Designing a minibinder against endoribonuclease YbeY

The binder covers a mixed surface on endoribonuclease YbeY from a Nitrospinota bacterium. Strands present both aromatic and charged side chains, a helix borders them, and a long loop supplies phenylalanines and prolines. All structures and binding changes described here come from computation, and none has been checked by experiment.

The target sequence, which may be one domain of the protein: MLLRKELRMEVLIKNQQKLFALDHKALRQRLDVIRKALRSEDDWFSVVFIRDEEMRELNSRYRGEGETTDVLAFPPADFFPPVSGQKEGKTFLGEVVICVDEVLRQAEAEAVDCGVLADHMLVHGLLHLKGYDHYTELEAARMSEEEKRIAFTLDREWLSRQKRENFE

The starting binder, 68 residues long: MTKEERFEALKKAGKKFSDYIDDDLLDMAAEVLSDEDLEEMIEVFKSTDPAMEFPVRIYLLEVIRNNL

The predicted pose of the binder on its target:
Amino acid sequence: MLLRKELRMEVLIKNQQKLFALDHKALRQRLDVIRKALRSEDDWFSVVFIRDEEMRELNSRYRGEGETTDVLAFPPADFFPPVSGQKEGKTFLGEVVICVDEVLRQAEAEAVDCGVLADHMLVHGLLHLKGYDHYTELEAARMSEEEKRIAFTLDREWLSRQKRENFE
Amino acid sequence: MTKEERFEALKKAGKKFSDYIDDDLLDMAAEVLSDEDLEEMIEVFKSTDPAMEFPVRIYLLEVIRNNL
Repeated sequence: MLLRKELRMEVLIKNQQKLFALDHKALRQRLDVIRKALRSEDDWFSVVFIRDEEMRELNSRYRGEGETTDVLAFPPADFFPPVSGQKEGKTFLGEVVICVDEVLRQAEAEAVDCGVLADHMLVHGLLHLKGYDHYTELEAARMSEEEKRIAFTLDREWLSRQKRENFE
Repeated sequence: MTKEERFEALKKAGKKFSDYIDDDLLDMAAEVLSDEDLEEMIEVFKSTDPAMEFPVRIYLLEVIRNNL
């Protein structure tokens, strides 16, 4: 029942770690802001939070890199049978995988809030699922501009919500 | 087939996928998938290299969602 109800949501959250406490409600609210900023309100995707050990294996297996990383993005593969009877207007973007150990390390090193870094990693992964890249200087500049725009929108949206909650 | 028989069929076909495809996901698939989608999912499990487990997991999520 609980898993079934969650699977109907536009954002699926899978927590596979206990190092960092996840507030699923707050996270889902932030992801709704990100979806809006990405113009992906009709799309759905999954986010998975894991540890270094799992990320190292994923990065090795799917990117050929032997070390951990902060975020990976996995679009749906083209070689599986098409999903029959798909509902109109909804696109599955795929899955973003976040390494919480790396969030914590970067947060400490940069003296930045873990939630802010996690949001940036989510945006980065979702932009990849939407087809952005940073292989060339032009691609990197385009992706960076979009990342900055969305980060700015996130900051404004959370400030606006804070004001409403403080008056109510 | 009963839900339990459907679960065991998925579990058997997908036993090489134990890192990222857990029993909760297989249980949901056993409950909600049409007979046609169940048969196709079992075939995907049987025909896909274990190294591709994460892509298979992503596909399974999509199939389950489409059946809700």

The binder meets this surface mainly through its fourth helix, with help from its second and third helices and its loops. Each trial mutates the working design, meaning the best design so far, and is compared with it.

Trial 1 introduces Y59L, and what you get is a decline in predicted binding. On the binder's fourth helix, Y59 rests against target F80, P81 and V83 and hydrogen-bonds to the P81 backbone. Leucine, shorter and without a hydroxyl, reaches only F80, and binder E40 and V44 also lose touch with P81. The tyrosine probably helps hold this target loop in place, and it stays.

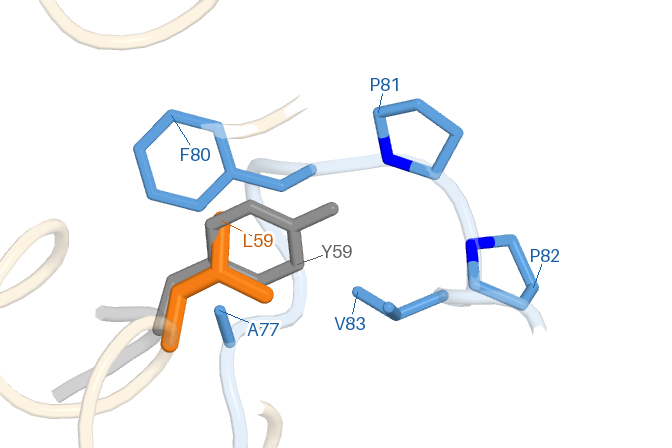
Y59L near target F80, P81 and V83, with the old side chain in gray, the new one in orange and target residues in blue. Dashes in these pictures mark polar contacts in a single prediction; the text goes by what most predictions agree on, which may be fewer bonds.

In trial 2, predicted affinity following L61F and E62F turns out far lower. Binder L61 only grazes the target, while E62 lies against target V83 and F92 and hydrogen-bonds to Q86. The variant cannot be placed reliably on the target. Two adjacent rings may crowd the helix face, though neither mutation can be blamed alone.

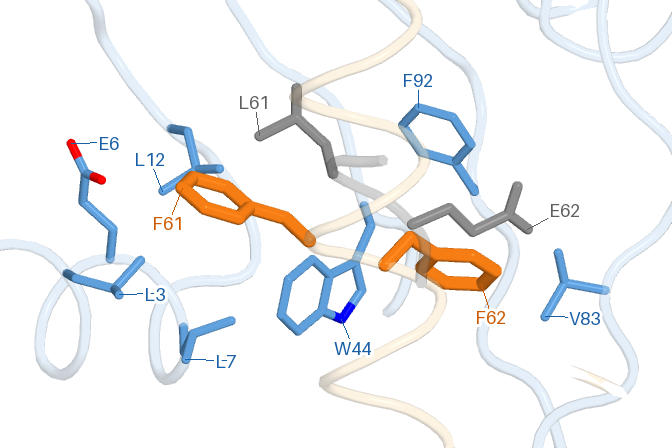
L61F and E62F near target L7, W44, V83 and F92.

Trial 3's variant, Y59M with N66Y, shows a loss in computed affinity. Methionine keeps only target F80, as leucine did. At the end of the helix, Y66 trades the asparagine's contact with target V83 and hydrogen bond to the S84 backbone for packing against Q86 and K87. Lost backbone hydrogen bonds are a plausible cost at both positions.

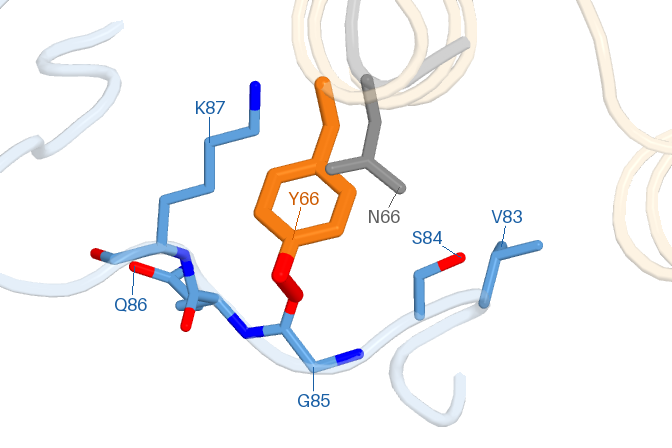
N66Y beside the target loop from V83 to K87.

Trial 4 sets P55A against the working design, and predicted binding is a tie. Near the start of the fourth helix, proline touches target Y62 and F80, whereas alanine touches only F80. That contact with Y62 seems dispensable, but a tie leaves the working design unchanged.

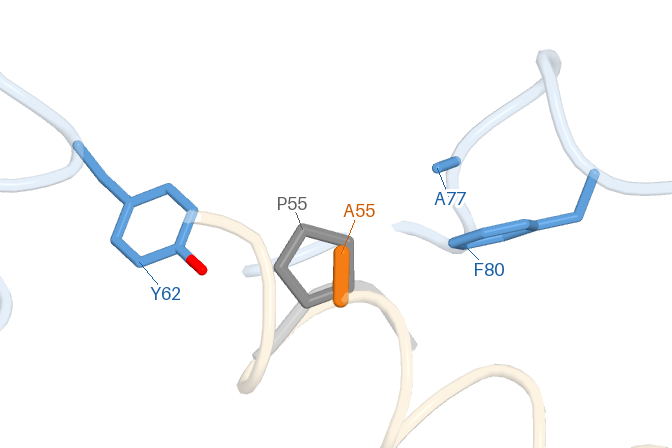
P55A with target Y62, A77 and F80.

Introduce R57F and I64M in trial 5, and you get a steep decline in predicted binding. Binder R57 forms a salt bridge with target E95, while I64 just brushes target L7. No dependable bound structure emerges for the variant. Leaving E95 without its positive partner is the likelier cause, although the pair does not isolate it.

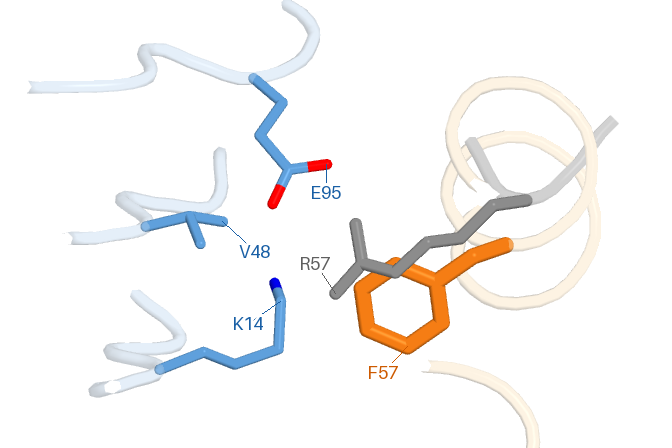
R57F with target K14, V48 and E95.

In trial 6, modelled affinity following E40D is essentially unchanged. On the binder's third helix, E40 leans on target P81. Aspartate, one carbon shorter, makes no lasting contact, while binder R57 picks up target K14. The packing at position 40 appears to contribute little.

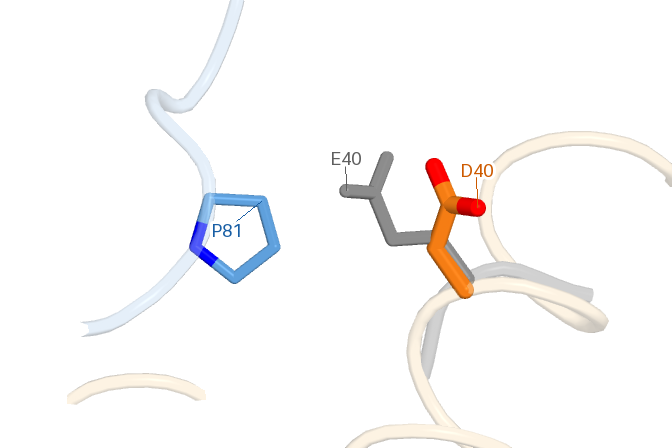
E40D beside target P81.

Trial 7's variant, V56E, shows a large loss in predicted affinity. Binder V56 sits against target F80, a ring also touched by binder V44, P55 and Y59. With glutamate there, the binder has no convincing placement. Burying a charge means stripping away its water, and this nonpolar cluster probably offers nothing in return.

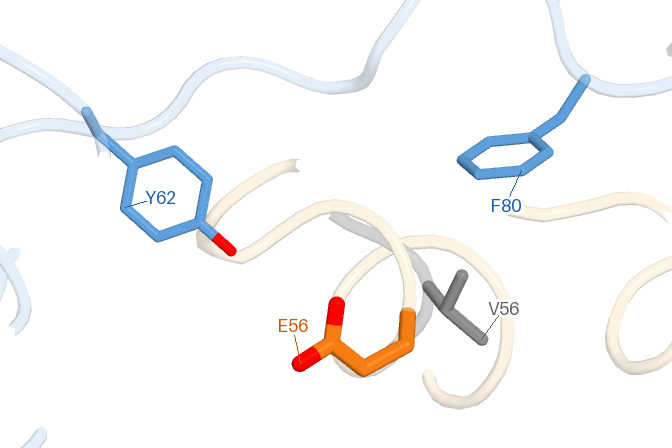
V56E laid onto the earlier design's pose, with target Y62 and F80.

Trial 8 compares V56Y plus R65W with the working design, and the prediction is a tie. Tyrosine keeps the contact with target F80. Binder R65 hydrogen-bonds to the backbone of target L7 and M9 and touches R8 and W44. Tryptophan keeps W44 and turns toward target K87, K90 and F92. New packing may offset the lost hydrogen bonds, or the two mutations may cancel.

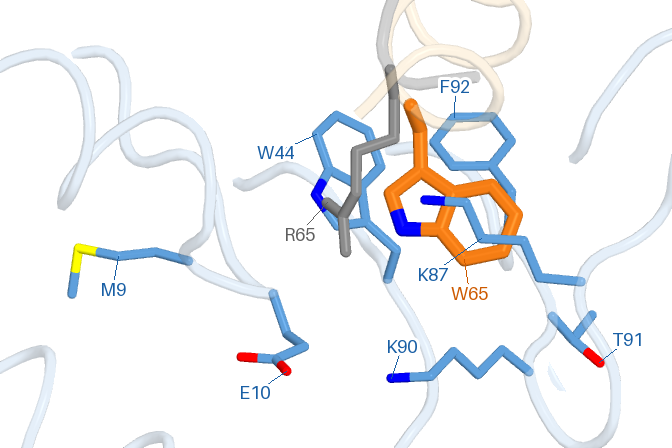
R65W among target W44, K87, K90 and F92.

Trial 9 introduces V56I and I58V, and the result is an improvement in predicted binding. Isoleucine still meets target F80, with a slightly larger nonpolar side chain. Position 58 keeps target F92 but exchanges F74 and E95 for P76, while binder R57 gains packing against target K14 and E95. The helix may seat better, though the credit cannot be divided. Both mutations enter the working design.

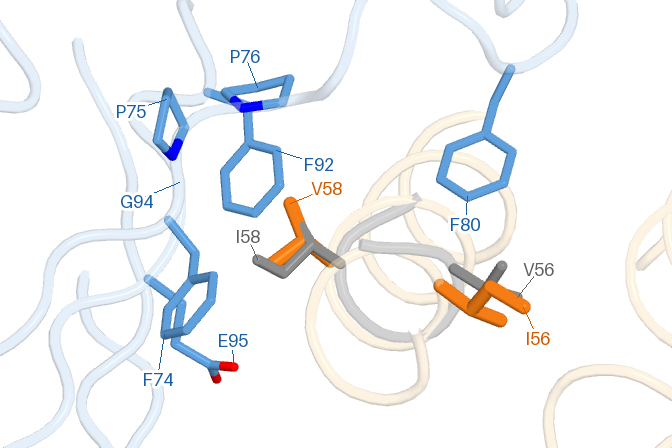
V56I and I58V with target F74, P76, F80, F92 and E95.

In trial 10, computed affinity following V58K and R65F turns out far lower. Lysine puts a charge where valine touched target P76 and F92, and phenylalanine cannot make the arginine's side-chain hydrogen bonds. The bound arrangement becomes uncertain. Since an aromatic residue at 65 was tolerated in trial 8, the lysine is the stronger suspect.

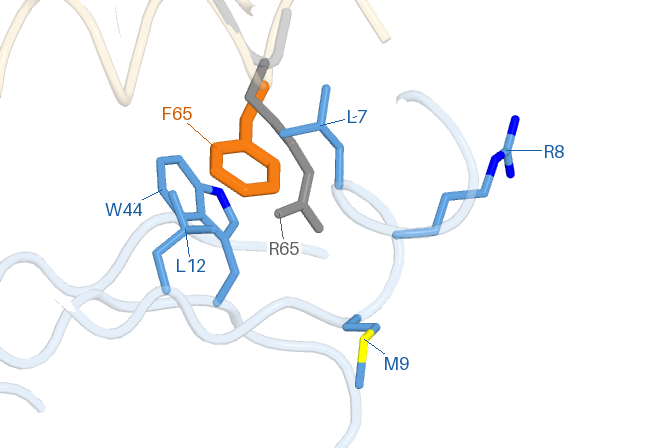
R65F with target L7, R8, M9 and W44.

Trial 11's variant, S34N, shows no real change in predicted affinity. This position lies in a binder loop away from the interface, and neither serine nor asparagine holds a contact with the target, so the swap has little to act on.

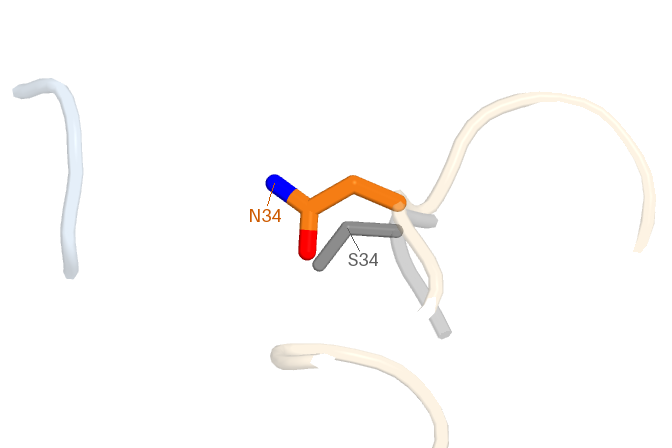
S34N, with no target residue close enough to draw.

Trial 12 sets E62D plus L68E against the working design, and the predicted advantage goes to the working design. Aspartate still touches target V83 and F92. At the binder's tail, E68 replaces packing against target L7 and R8 with a salt bridge to R8. Elsewhere, binder N66 loses its hydrogen bond to target S84, and target R4 gains a salt bridge with binder D27 but also a like-charged neighbour in binder K3. The new salt bridges apparently do not cover the costs.

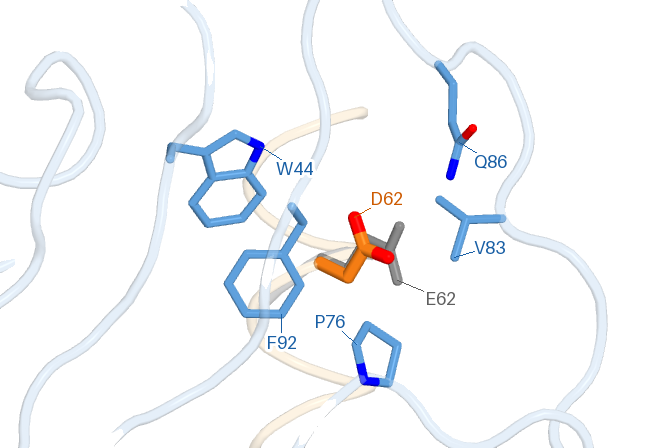
E62D with target P76, V83, Q86 and F92.

Introduce E40L and R65Y in trial 13, and you get no appreciable shift in predicted binding. Leucine touches target P81 just as glutamate did. Tyrosine gives up the arginine's hydrogen bonds to the target backbone and lies against target W44 and F92. Those bonds again look replaceable, and neither mutation is kept.

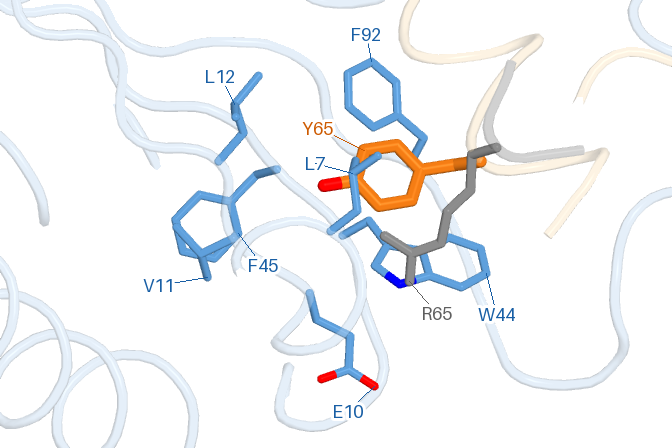
R65Y with target L7, W44 and F92.

In trial 14, modelled affinity following R57Q and N66P is far lower. Glutamine removes the charge that pairs with target E95. Proline replaces the asparagine that bonds to the backbone of target S84, and may also distort the end of the helix. With no trustworthy structure for the variant, either or both could be responsible.

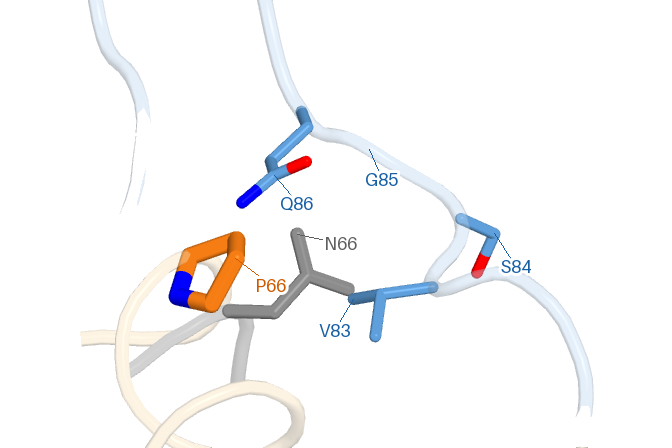
N66P beside target V83, S84, G85 and Q86.

Trial 15's variant, R57E, shows a large loss in predicted affinity. Binder R57 pairs with target E95 despite lying near the positive target K14. Glutamate might seem a good partner for K14, yet the variant finds no reliable position on the target. This single mutation suggests that E95 is the neighbour that matters, with attraction turned into repulsion.

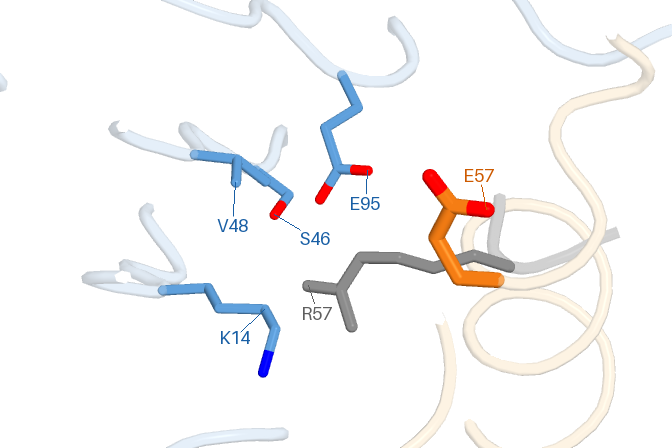
R57E laid onto the earlier design's pose, with target K14 and E95.

Trial 16 compares E62K with the working design, and predicted binding favors the working design. Lysine touches target V83 and F92 just as glutamate does, so the contacts do not explain the loss. The reversed charge may be less welcome near a target loop that carries K87 and K90, but that is conjecture.

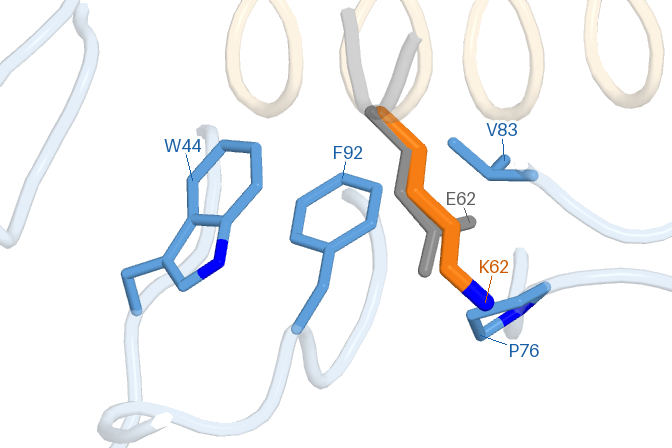
E62K with target W44, P76, V83 and F92.

Trial 17 introduces F54M and R65A, and what you get is better predicted binding. Binder F54 touches target V48, L58, F74, E95 and V97. The flexible methionine keeps F74 and settles against target Y62, with a backbone hydrogen bond to it. Alanine at 65 retains only target W44. Elsewhere, binder D19 gains a salt bridge with target R61, and binder Y20 and T48 meet target L58 and F80 respectively, while some other contacts lapse. Smaller side chains at both ends of the helix may let the whole binder fit better. Both mutations are carried forward, with their separate effects unknown.

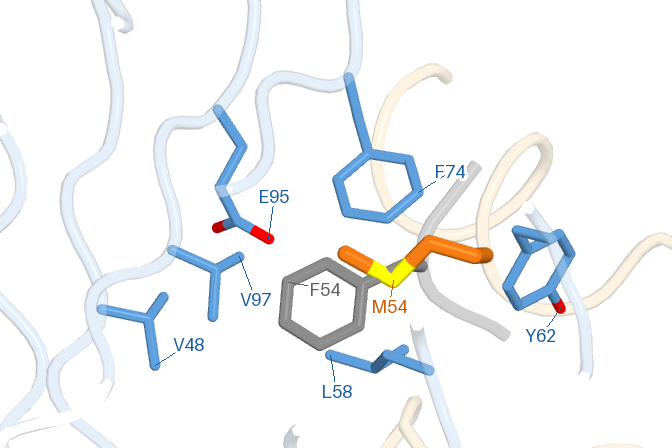
F54M among target V48, L58, Y62, F74 and V97.

In trial 18, predicted affinity following R57K turns out higher. Lysine preserves the salt bridge with target E95 and also packs against that residue, while binder V58 gains contact with target F74. The slimmer side chain seems to supply the charge that phenylalanine, glutamine and glutamate lacked while allowing a closer fit. R57K joins the working design.

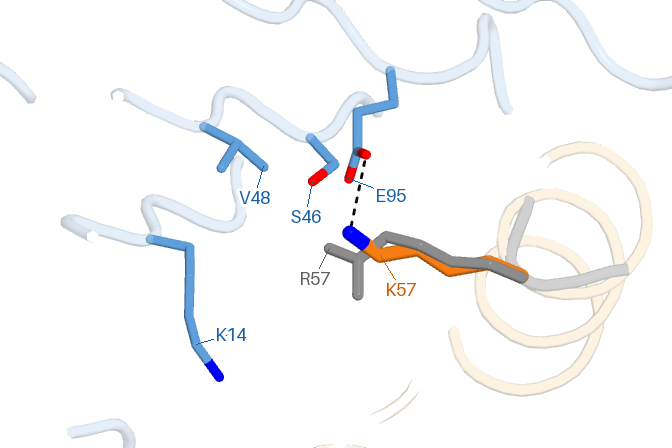
R57K with target K14, S46, V48 and E95.

Trial 19 sets L68K against the working design, and computed binding is a tie. Lysine keeps the leucine's packing against target L7 and W44 and its backbone hydrogen bond to K87, and adds a hydrogen bond to the L7 backbone. Its long carbon chain probably stands in for leucine, but the extra bond brings no evident benefit, so L68 stays.

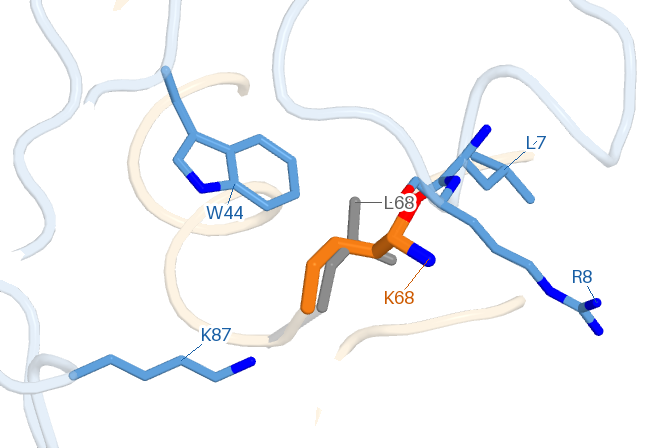
L68K with target L7, R8, W44 and K87.

The best design overall is the one from trial 18, carrying F54M, V56I, R57K, I58V and R65A. It is predicted to bind far better than the starting binder, and its interface is modelled with confidence.

Its sequence: MTKEERFEALKKAGKKFSDYIDDDLLDMAAEVLSDEDLEEMIEVFKSTDPAMEMPIKVYLLEVIANNL

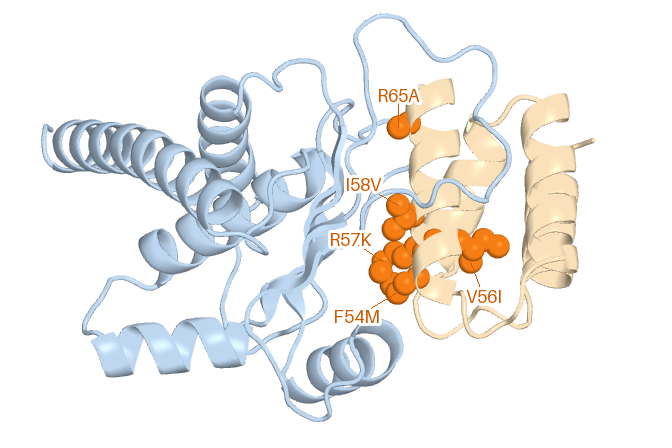
The whole final complex, with the target in pale blue, the binder in pale orange and the side chains that differ from the start as orange spheres.

The predictions favor a binder whose fourth helix lays moderately sized nonpolar side chains against the target's rings: M54 on target L58, Y62 and F74, I56 on F80, and V58 on F74 and P76. They favor a positive charge at binder position 57 opposite target E95, with lysine ahead of arginine, and a tyrosine at 59 that both packs against the target loop and bonds to its P81 backbone. Binder E62 and N66 are worth keeping beside target V83, although N66 was only changed in pairs. Alanine can suffice at binder position 65, and positions 34, 40, 55 and 68 each tolerate at least one substitution.

The changes to avoid, by these predictions, are removing or reversing the charge at binder position 57, putting a charge into the nonpolar contacts at 56 and probably 58, replacing Y59 with leucine or methionine, reversing the charge at 62, and placing bulky rings at 61 and 62 together.